The starting design was an antibody Fv directed at the ribosomal silencing factor RsfS from Desulfovibrionales.

Target sequence: MKTKEKKFKQIDTKDKVQLVAEWLDEKQASDVSAVDVQGICPIAEVVMVAGAKGVRHAQALADFVLEQLSKENIEYLGMEGYKTGDWILLDLNDIIVHIFQEDNRGFYNVEGLWSEGTRMDLNLKPQD

Starting design: VH: EVQLVESGAEVKKPGSSVKVSCKASGGGDGLNYISWVRQAPGQGLEWMGRITLTNGNARYAQKFQGRVTITADESTSTAYMELSSLRSEDTAVYYCARLVFLPYSLFLAYWGQGTTVTVSS VL: QSALTQPASVSGSLGQSVTISCTGTSSDIGAGPAVSWYQQHPGKAPNLMIYDTNRASGVSNRFSGSKSGNTASLTISGLQAEDEADYYCSSYDSNKDEVFGGGTKLTVL

Predicted starting complex, target first:
Amino acid sequence: MKTKEKKFKQIDTKDKVQLVAEWLDEKQASDVSAVDVQGICPIAEVVMVAGAKGVRHAQALADFVLEQLSKENIEYLGMEGYKTGDWILLDLNDIIVHIFQEDNRGFYNVEGLWSEGTRMDLNLKPQD
Amino acid sequence: EVQLVESGAEVKKPGSSVKVSCKASGGGDGLNYISWVRQAPGQGLEWMGRITLTNGNARYAQKFQGRVTITADESTSTAYMELSSLRSEDTAVYYCARLVFLPYSLFLAYWGQGTTVTVSS
Amino acid sequence: QSALTQPASVSGSLGQSVTISCTGTSSDIGAGPAVSWYQQHPGKAPNLMIYDTNRASGVSNRFSGSKSGNTASLTISGLQAEDEADYYCSSYDSNKDEVFGGGTKLTVL
């Protein structure tokens, strides 16, 4: 049962990916990437990955994304790993966002497991 | 830590229904996906379906489509599996398990203790 | 009944290594999501051991997982008595349903 005036924003997955990437980049996440995993992942259409400098930074990235999702009325299903901050997962239904510590041993291998997916182009400002 | 506690054992007659509960604790926001898996005596594991607790969306294994209903109460972090039109071959242990999604894999990281359902005339 | 094929049983002596195979198709093992492995002792719930090539928290480095083509393998080195259990592989099929192998009983001689 929903209020008469309120539903989650209707937004294409590709546009949502771009927004999330911009939010992560705005807060200085490193190596932000997205892979289209439709047809190979049973629960998501896109997997996104971003690096963080430490636990506090990872938590701040997650906090910012959640704040922006709320402001935009975009569906949010849940989060894991926030307390420890080593590996934070944000579940946006069609998109799963992973925030890793930059020095995490497994960080740079994540795209290898989804190698059958298609890399998505992200329109982020170049870093100087 | 994360715990899944299932309801107690049940003895049912053929043709009736059973509803097993699975209460999750210790995870807070992270308990989005619960799968149901059963195991008949001396047999292997058989997936029945999965629910997303946050929005109540369920997916069912084709074998059970039409007989199984999986629901959730997000406020209590509890999932339910109801199996109708019970037959003797539905005698099994029914597990709930929490699905964890990592960048590399999807797996059932936490399991309930199992609920024994016996269907006998 | 299972979409994933495992041998019904394997055996090995204390201290030896054994490998349990899990064979499927290109859609569930070959190109699909990572394969996971579960250990089940009698009367107990399954317990996650391996997801892809990673060990679950607290799992001995004697356990390792690998994949080649449409076959995933669980290797247990330095067999110990407590390794005697049933072992199941798991993945997802082309319909995105979770699937399990039929299970392998490991006997430690």

All structures were predictions, and effects on binding were computed from their interfaces, not measured. Binder residues carry H: (heavy chain) or L: (light chain), target residues have no prefix, and numbering is sequential along each chain.

CDR-H3 made most of the contacts. H:Phe101 lay against Cys41, Ile43, Leu89, Ile96 and Trp114, H:Pro103 against Trp87, His98, Phe100 and Val110, and H:Tyr104 against Asn109 and Leu113. H:Leu106, L:Tyr92 and L:Lys96 gathered around Pro42 in a target loop. Among the polar contacts, H:Asn32 and H:Tyr33 hydrogen-bonded to Asp91, H:Thr54 bonded to the Leu77 backbone, and H:Arg98 formed a salt bridge with Glu80.

## Step 1: H:Leu106

The replacement H:p.Leu106Phe in CDR-H3 scored below the starting design. Leucine had rested against Pro42 and Ile43, whereas the variant could not be placed reliably on the target. A larger, rigid ring may have fitted this loop less well.

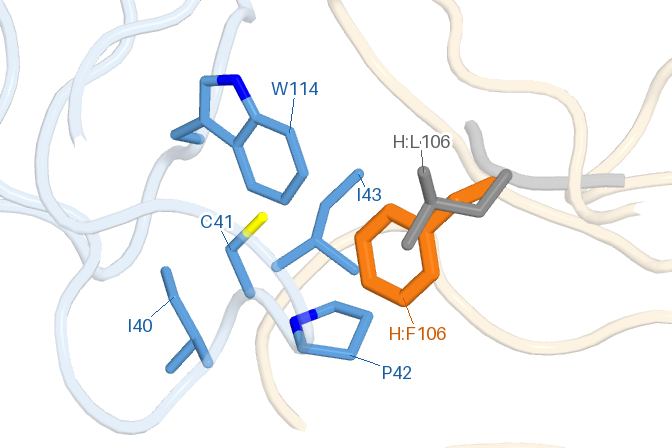
H:p.Leu106Phe near Pro42, Ile43 and Trp114, with the old side chain gray, the new one orange and target residues blue. The close-ups each come from a single predicted structure, whose polar contacts are dashed; only those that persist from model to model count as bonds in the text.

## Step 2: L:Tyr92

In CDR-L3, L:p.Tyr92Leu was predicted to diminish binding. Tyrosine had lain against Pro42, and the leucine variant's position was uncertain. Aromatic faces pair well with proline rings, an interaction that leucine probably could not reproduce.

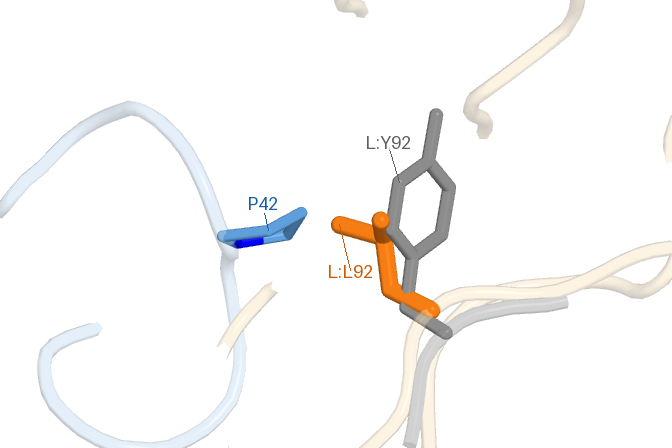
L:p.Tyr92Leu beside Pro42, overlaid on the earlier design's pose.

## Step 3: H:Leu31 and H:Pro103

Together, H:p.Leu31Phe and H:p.Pro103Gly scored above the starting design, and both were carried forward. Position H:31 in CDR-H1 made no consistent target contact with either side chain. In CDR-H3, glycine gave up proline's packing against Trp87, His98, Phe100 and Val110, and the backbone hydrogen bond switched from Trp114 to His98. H:Asn55 also lost its contact with Leu77.

Glycine's flexibility may have let the loop settle against the strand carrying His98, but neither replacement was tested alone, so the gain belonged to the pair.

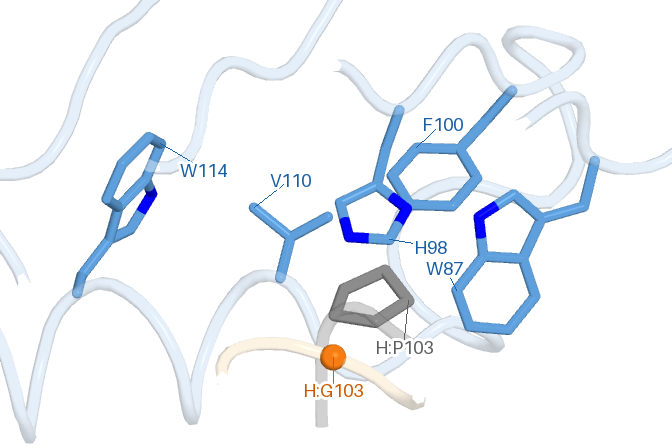
H:p.Pro103Gly among Trp87, His98, Phe100, Val110 and Trp114.

## Step 4: H:Gly30 and L:Ala31

Combining H:p.Gly30Ile with L:p.Ala31Gly gave a variant that scored below the best design so far. Before and after, H:30 only grazed Met79 and Glu80, as L:31 did Gly39 and Ile40. These contacts did not explain the decline.

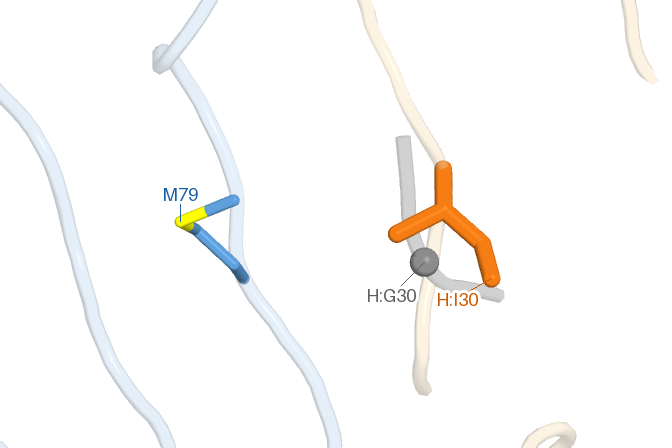
H:p.Gly30Ile next to Met79.

## Step 5: H:Asp29

On its own, H:p.Asp29Ile was predicted to diminish binding sharply. In the best design so far, this CDR-H1 aspartate lay against Glu80 and hydrogen-bonded to the Gly81 backbone. Isoleucine merely brushed Glu80, although H:Asn55 regained its contact with Leu77. A hydrocarbon side chain cannot form hydrogen bonds, so losing the link to Gly81 was a plausible cause.

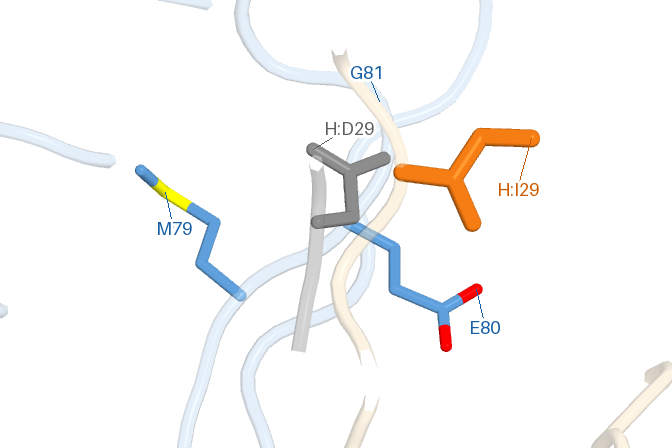
H:p.Asp29Ile beside Met79, Glu80 and Gly81.

## Step 6: H:Ser105 and L:Asn54

The pair H:p.Ser105Lys and L:p.Asn54Arg scored far below the best design so far. The serine had made only glancing contact with Ile40, Cys41 and Pro42, and the asparagine with Asn109. No dependable model of the new complex emerged. A long, charged lysine may have been hard to house beside that largely nonpolar loop, though the arginine could also have been responsible.

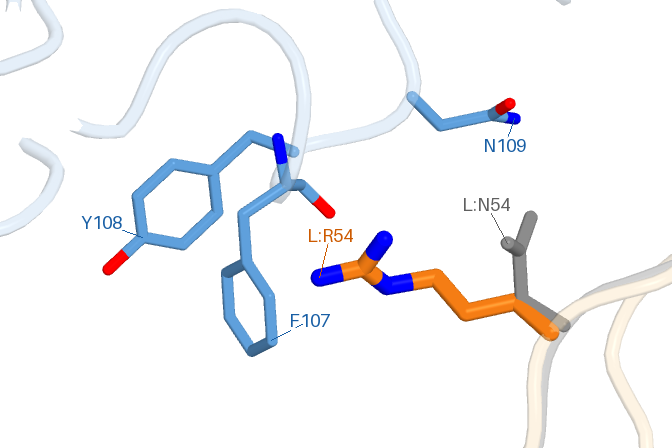
L:p.Asn54Arg near Phe107, Tyr108 and Asn109, overlaid on the earlier design's pose.

## Step 7: H:Tyr104 and H:Leu106

With H:p.Tyr104Leu and H:p.Leu106Trp, predicted binding was greatly diminished. The tyrosine had spanned Ile40 in the loop and Leu113 and Glu116 in a helix, while the original leucine covered Pro42 and Ile43. The variant's placement was unresolved. Less reach at H:104, too much bulk at H:106, or both could have spoiled the fit.

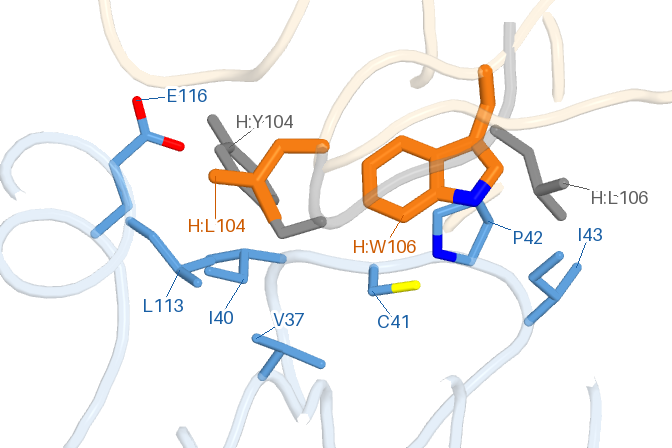
H:p.Tyr104Leu and H:p.Leu106Trp with Ile40, Pro42, Ile43, Leu113 and Glu116.

## Step 8: H:Asp29

The charge reversal H:p.Asp29Lys scored far below the best design so far. Aspartate's contacts with Glu80 and Gly81 gave way to a complex too uncertain to interpret. Lysine might seem a natural partner for Glu80, but the result suggested that a short hydrogen-bond acceptor mattered more here than an opposite charge.

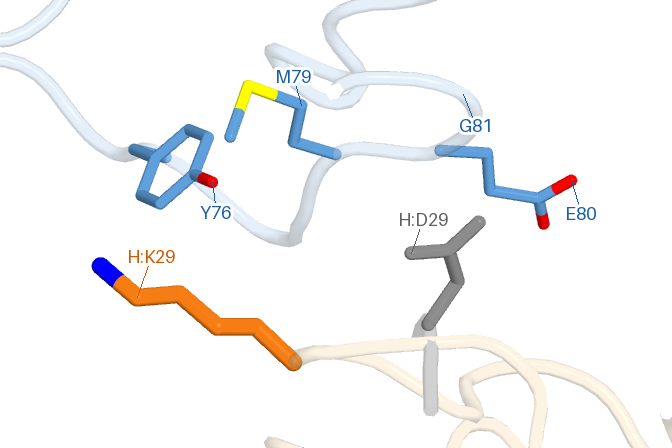
H:p.Asp29Lys near Tyr76, Met79, Glu80 and Gly81, overlaid on the earlier design's pose.

## Step 9: H:Tyr33 and L:Pro33

Introduced together, H:p.Tyr33Phe and L:p.Pro33Leu were predicted to diminish binding substantially. The tyrosine had contacted Ile43 and hydrogen-bonded to Asp91, and the proline had rested on Ile40. The variant could not be positioned with confidence. Phenylalanine lacks the hydroxyl suited to bonding with Asp91, a likely cost, although its effect could not be separated from that of the light-chain replacement.

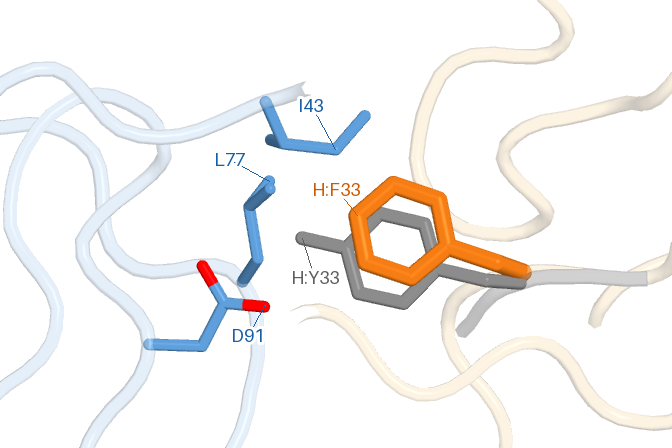
H:p.Tyr33Phe near Ile43, Leu77 and Asp91, overlaid on the earlier design's pose.

## Step 10: H:Asp29 and H:Gly103

The variant carrying H:p.Asp29Leu and H:p.Gly103Leu scored far below the best design so far. Both original residues had made hydrogen bonds, aspartate to Gly81 and the glycine backbone to His98, and the new contacts could not be established. Leucine's side chain could not supply the first bond and may have crowded the second.

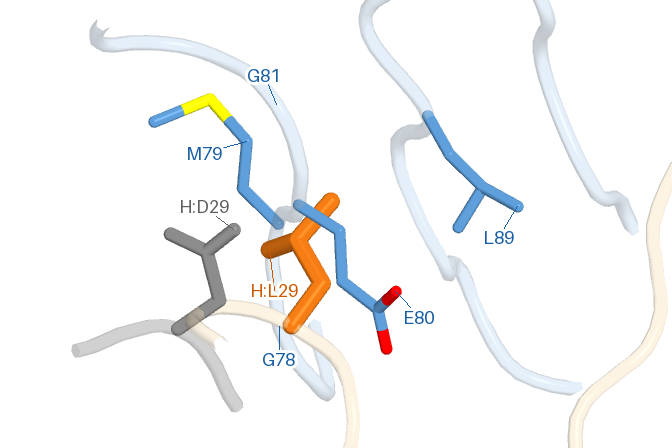
H:p.Asp29Leu near Met79, Glu80, Gly81 and Leu89, overlaid on the earlier design's pose.

## Step 11: H:Asp29

Predicted binding diminished steeply with H:p.Asp29Val. The modelling gave no trustworthy arrangement to compare with aspartate's contacts at Glu80 and Gly81. Valine is close to aspartate in size, so bulk alone seemed an unlikely explanation. Like isoleucine, lysine and leucine, it lacks a side chain able to accept a hydrogen bond.

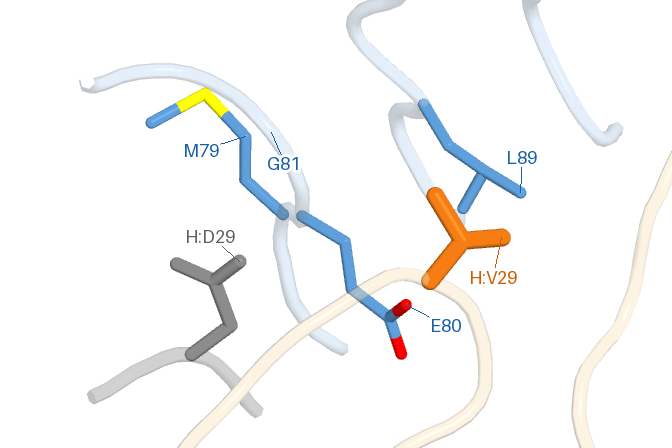
H:p.Asp29Val beside Met79, Glu80, Gly81 and Leu89, overlaid on the earlier design's pose.

## Step 12: L:Pro33

In CDR-L1, L:p.Pro33Phe was predicted to boost binding strongly and became part of the best design so far. Where proline had contacted only Ile40, phenylalanine lay across Gly39, Ile40 and Cys41. Elsewhere, L:Asn54 gained a hydrogen bond to Asn109, and the framework residue L:Lys67 gained a salt bridge with Glu116.

The broad ring probably covered the loop more fully, helped by the absence of a side chain at Gly39, and may have seated the light chain more favorably.

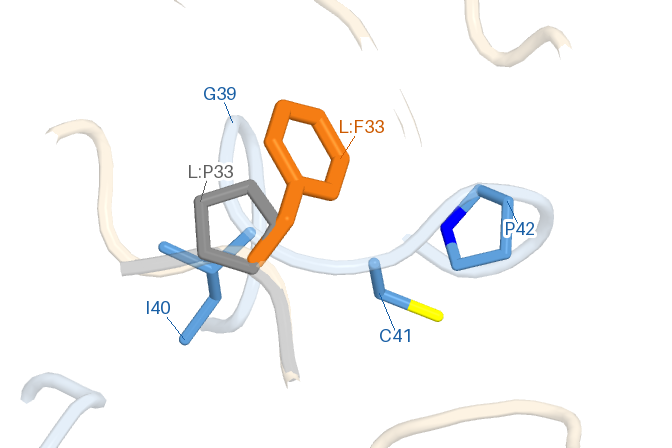
L:p.Pro33Phe with Gly39, Ile40, Cys41 and Pro42.

## Step 13: L:Tyr92 and L:Lys96

The CDR-L3 replacements L:p.Tyr92Val and L:p.Lys96Tyr scored far below the best design so far. Both original side chains had pressed against Pro42, and the variant had no well-defined place on the target. As in step 2, removing the ring at L:92 may have hurt, and adding one at L:96 did not rescue the design.

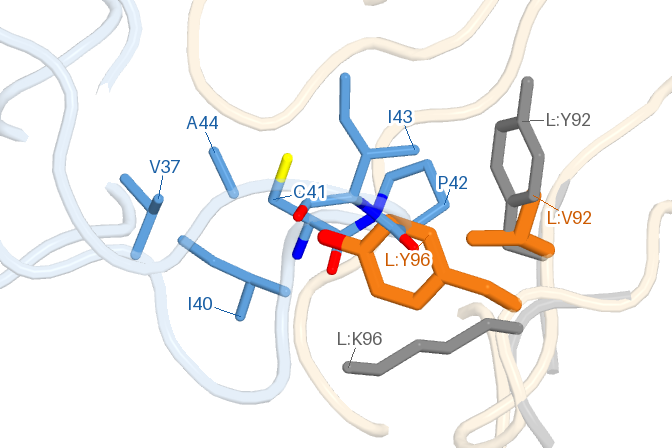
L:p.Tyr92Val and L:p.Lys96Tyr near Cys41, Pro42 and Ile43, overlaid on the earlier design's pose.

## Step 14: H:Tyr104 and H:Leu106

Pairing H:p.Tyr104Ala with H:p.Leu106Asp was predicted to diminish binding severely. Alanine contacted Trp114 in place of tyrosine's partners Ile40, Leu113 and Glu116, and aspartate only skimmed Pro42 and Ile43, which leucine had covered. The changes spread: H:Phe101 lost Cys41 and Val47, while L:Phe33 lost Gly39 and gained Pro42. Removing a large ring and setting a charge beside nonpolar residues probably loosened the whole hydrophobic cluster.

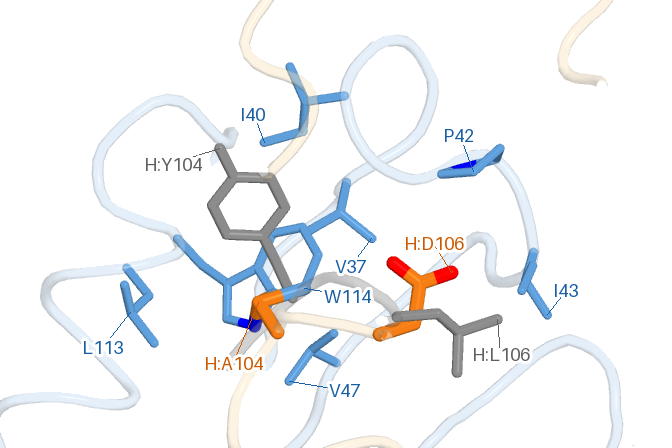
H:p.Tyr104Ala and H:p.Leu106Asp with Ile40, Pro42, Ile43, Leu113 and Trp114.

## Step 15: H:Thr54 and L:Asn54

With H:p.Thr54Ile and L:p.Asn54Glu, the variant scored about level with the best design so far and was not kept. Isoleucine stayed against Leu77 but lost threonine's hydrogen bond to its backbone. Glutamate touched Asn109 without asparagine's hydrogen bond and came close to the similarly charged Glu111. The contacts did not explain the even result, though they suggested that neither bond was essential.

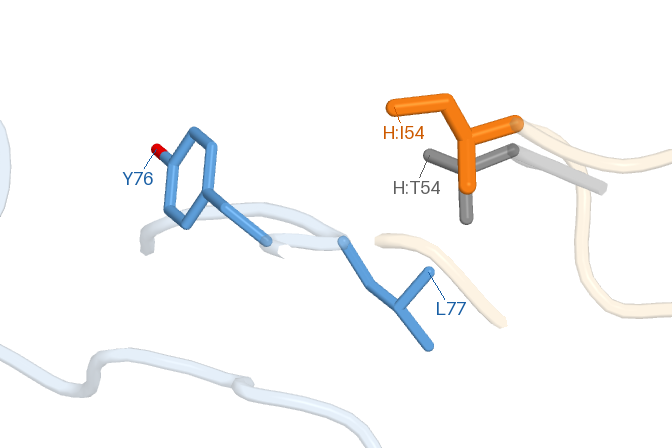
H:p.Thr54Ile beside Tyr76 and Leu77.

## Step 16: H:Phe101 and L:Lys96

The combination of H:p.Phe101Leu and L:p.Lys96Val scored far below the best design so far. Phenylalanine had covered Cys41, Ile43, Val47, Leu89 and Ile96, and lysine had leaned on Pro42. The new complex was not modelled reliably. Leucine may have underfilled the hydrophobic patch, or valine may have fallen short of the proline.

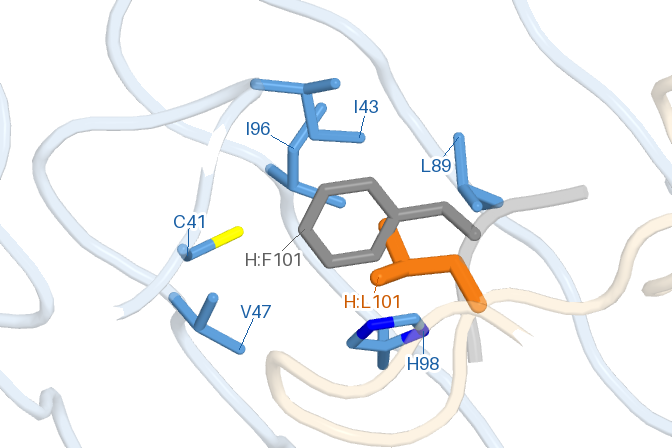
H:p.Phe101Leu among Cys41, Ile43, Val47, Leu89, Ile96 and His98.

## The final design and what the predictions favored

The best design overall came from step 12. It carried H:p.Leu31Phe, H:p.Pro103Gly and L:p.Pro33Phe, scored far above the start and had a confidently predicted interface.

Final design: VH: EVQLVESGAEVKKPGSSVKVSCKASGGGDGFNYISWVRQAPGQGLEWMGRITLTNGNARYAQKFQGRVTITADESTSTAYMELSSLRSEDTAVYYCARLVFLGYSLFLAYWGQGTTVTVSS VL: QSALTQPASVSGSLGQSVTISCTGTSSDIGAGFAVSWYQQHPGKAPNLMIYDTNRASGVSNRFSGSKSGNTASLTISGLQAEDEADYYCSSYDSNKDEVFGGGTKLTVL

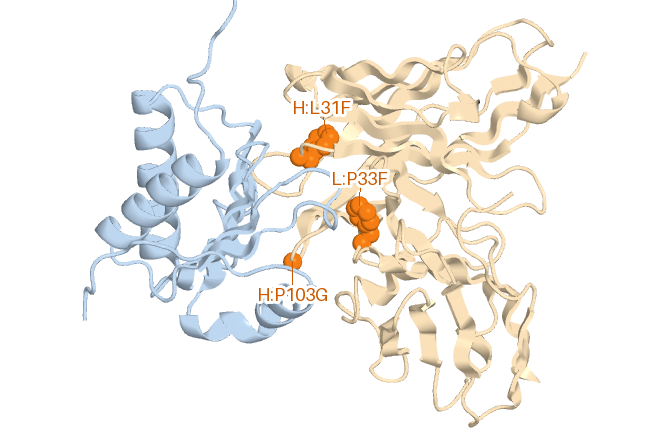
The whole final complex, with the target pale blue, the binder pale orange and side chains that differ from the start as orange spheres.

The predictions favored close, largely nonpolar coverage of the target loop from Gly39 to Ile43. Single replacements supported phenylalanine over proline at L:33, tyrosine over leucine at L:92 and leucine over phenylalanine at H:106. Paired replacements gave less direct support for H:Phe101 on the hydrophobic strand residues, H:Tyr104 between loop and helix, L:Lys96 against Pro42, and a flexible glycine at H:103 beside His98.

Among polar residues, the clearest preference was for aspartate at H:29, although its bond to Gly81 was not among the final model's main contacts. The final interface also held hydrogen-bond donors at H:32 and H:33 for Asp91, and positive charges at H:98 and L:67 for Glu80 and Glu116. Of these four positions, only H:33 was varied. The predictions argued against aliphatic residues or lysine at H:29, extra bulk or negative charge at H:106, and smaller side chains in place of the aromatic rings at H:101, H:104 and L:92.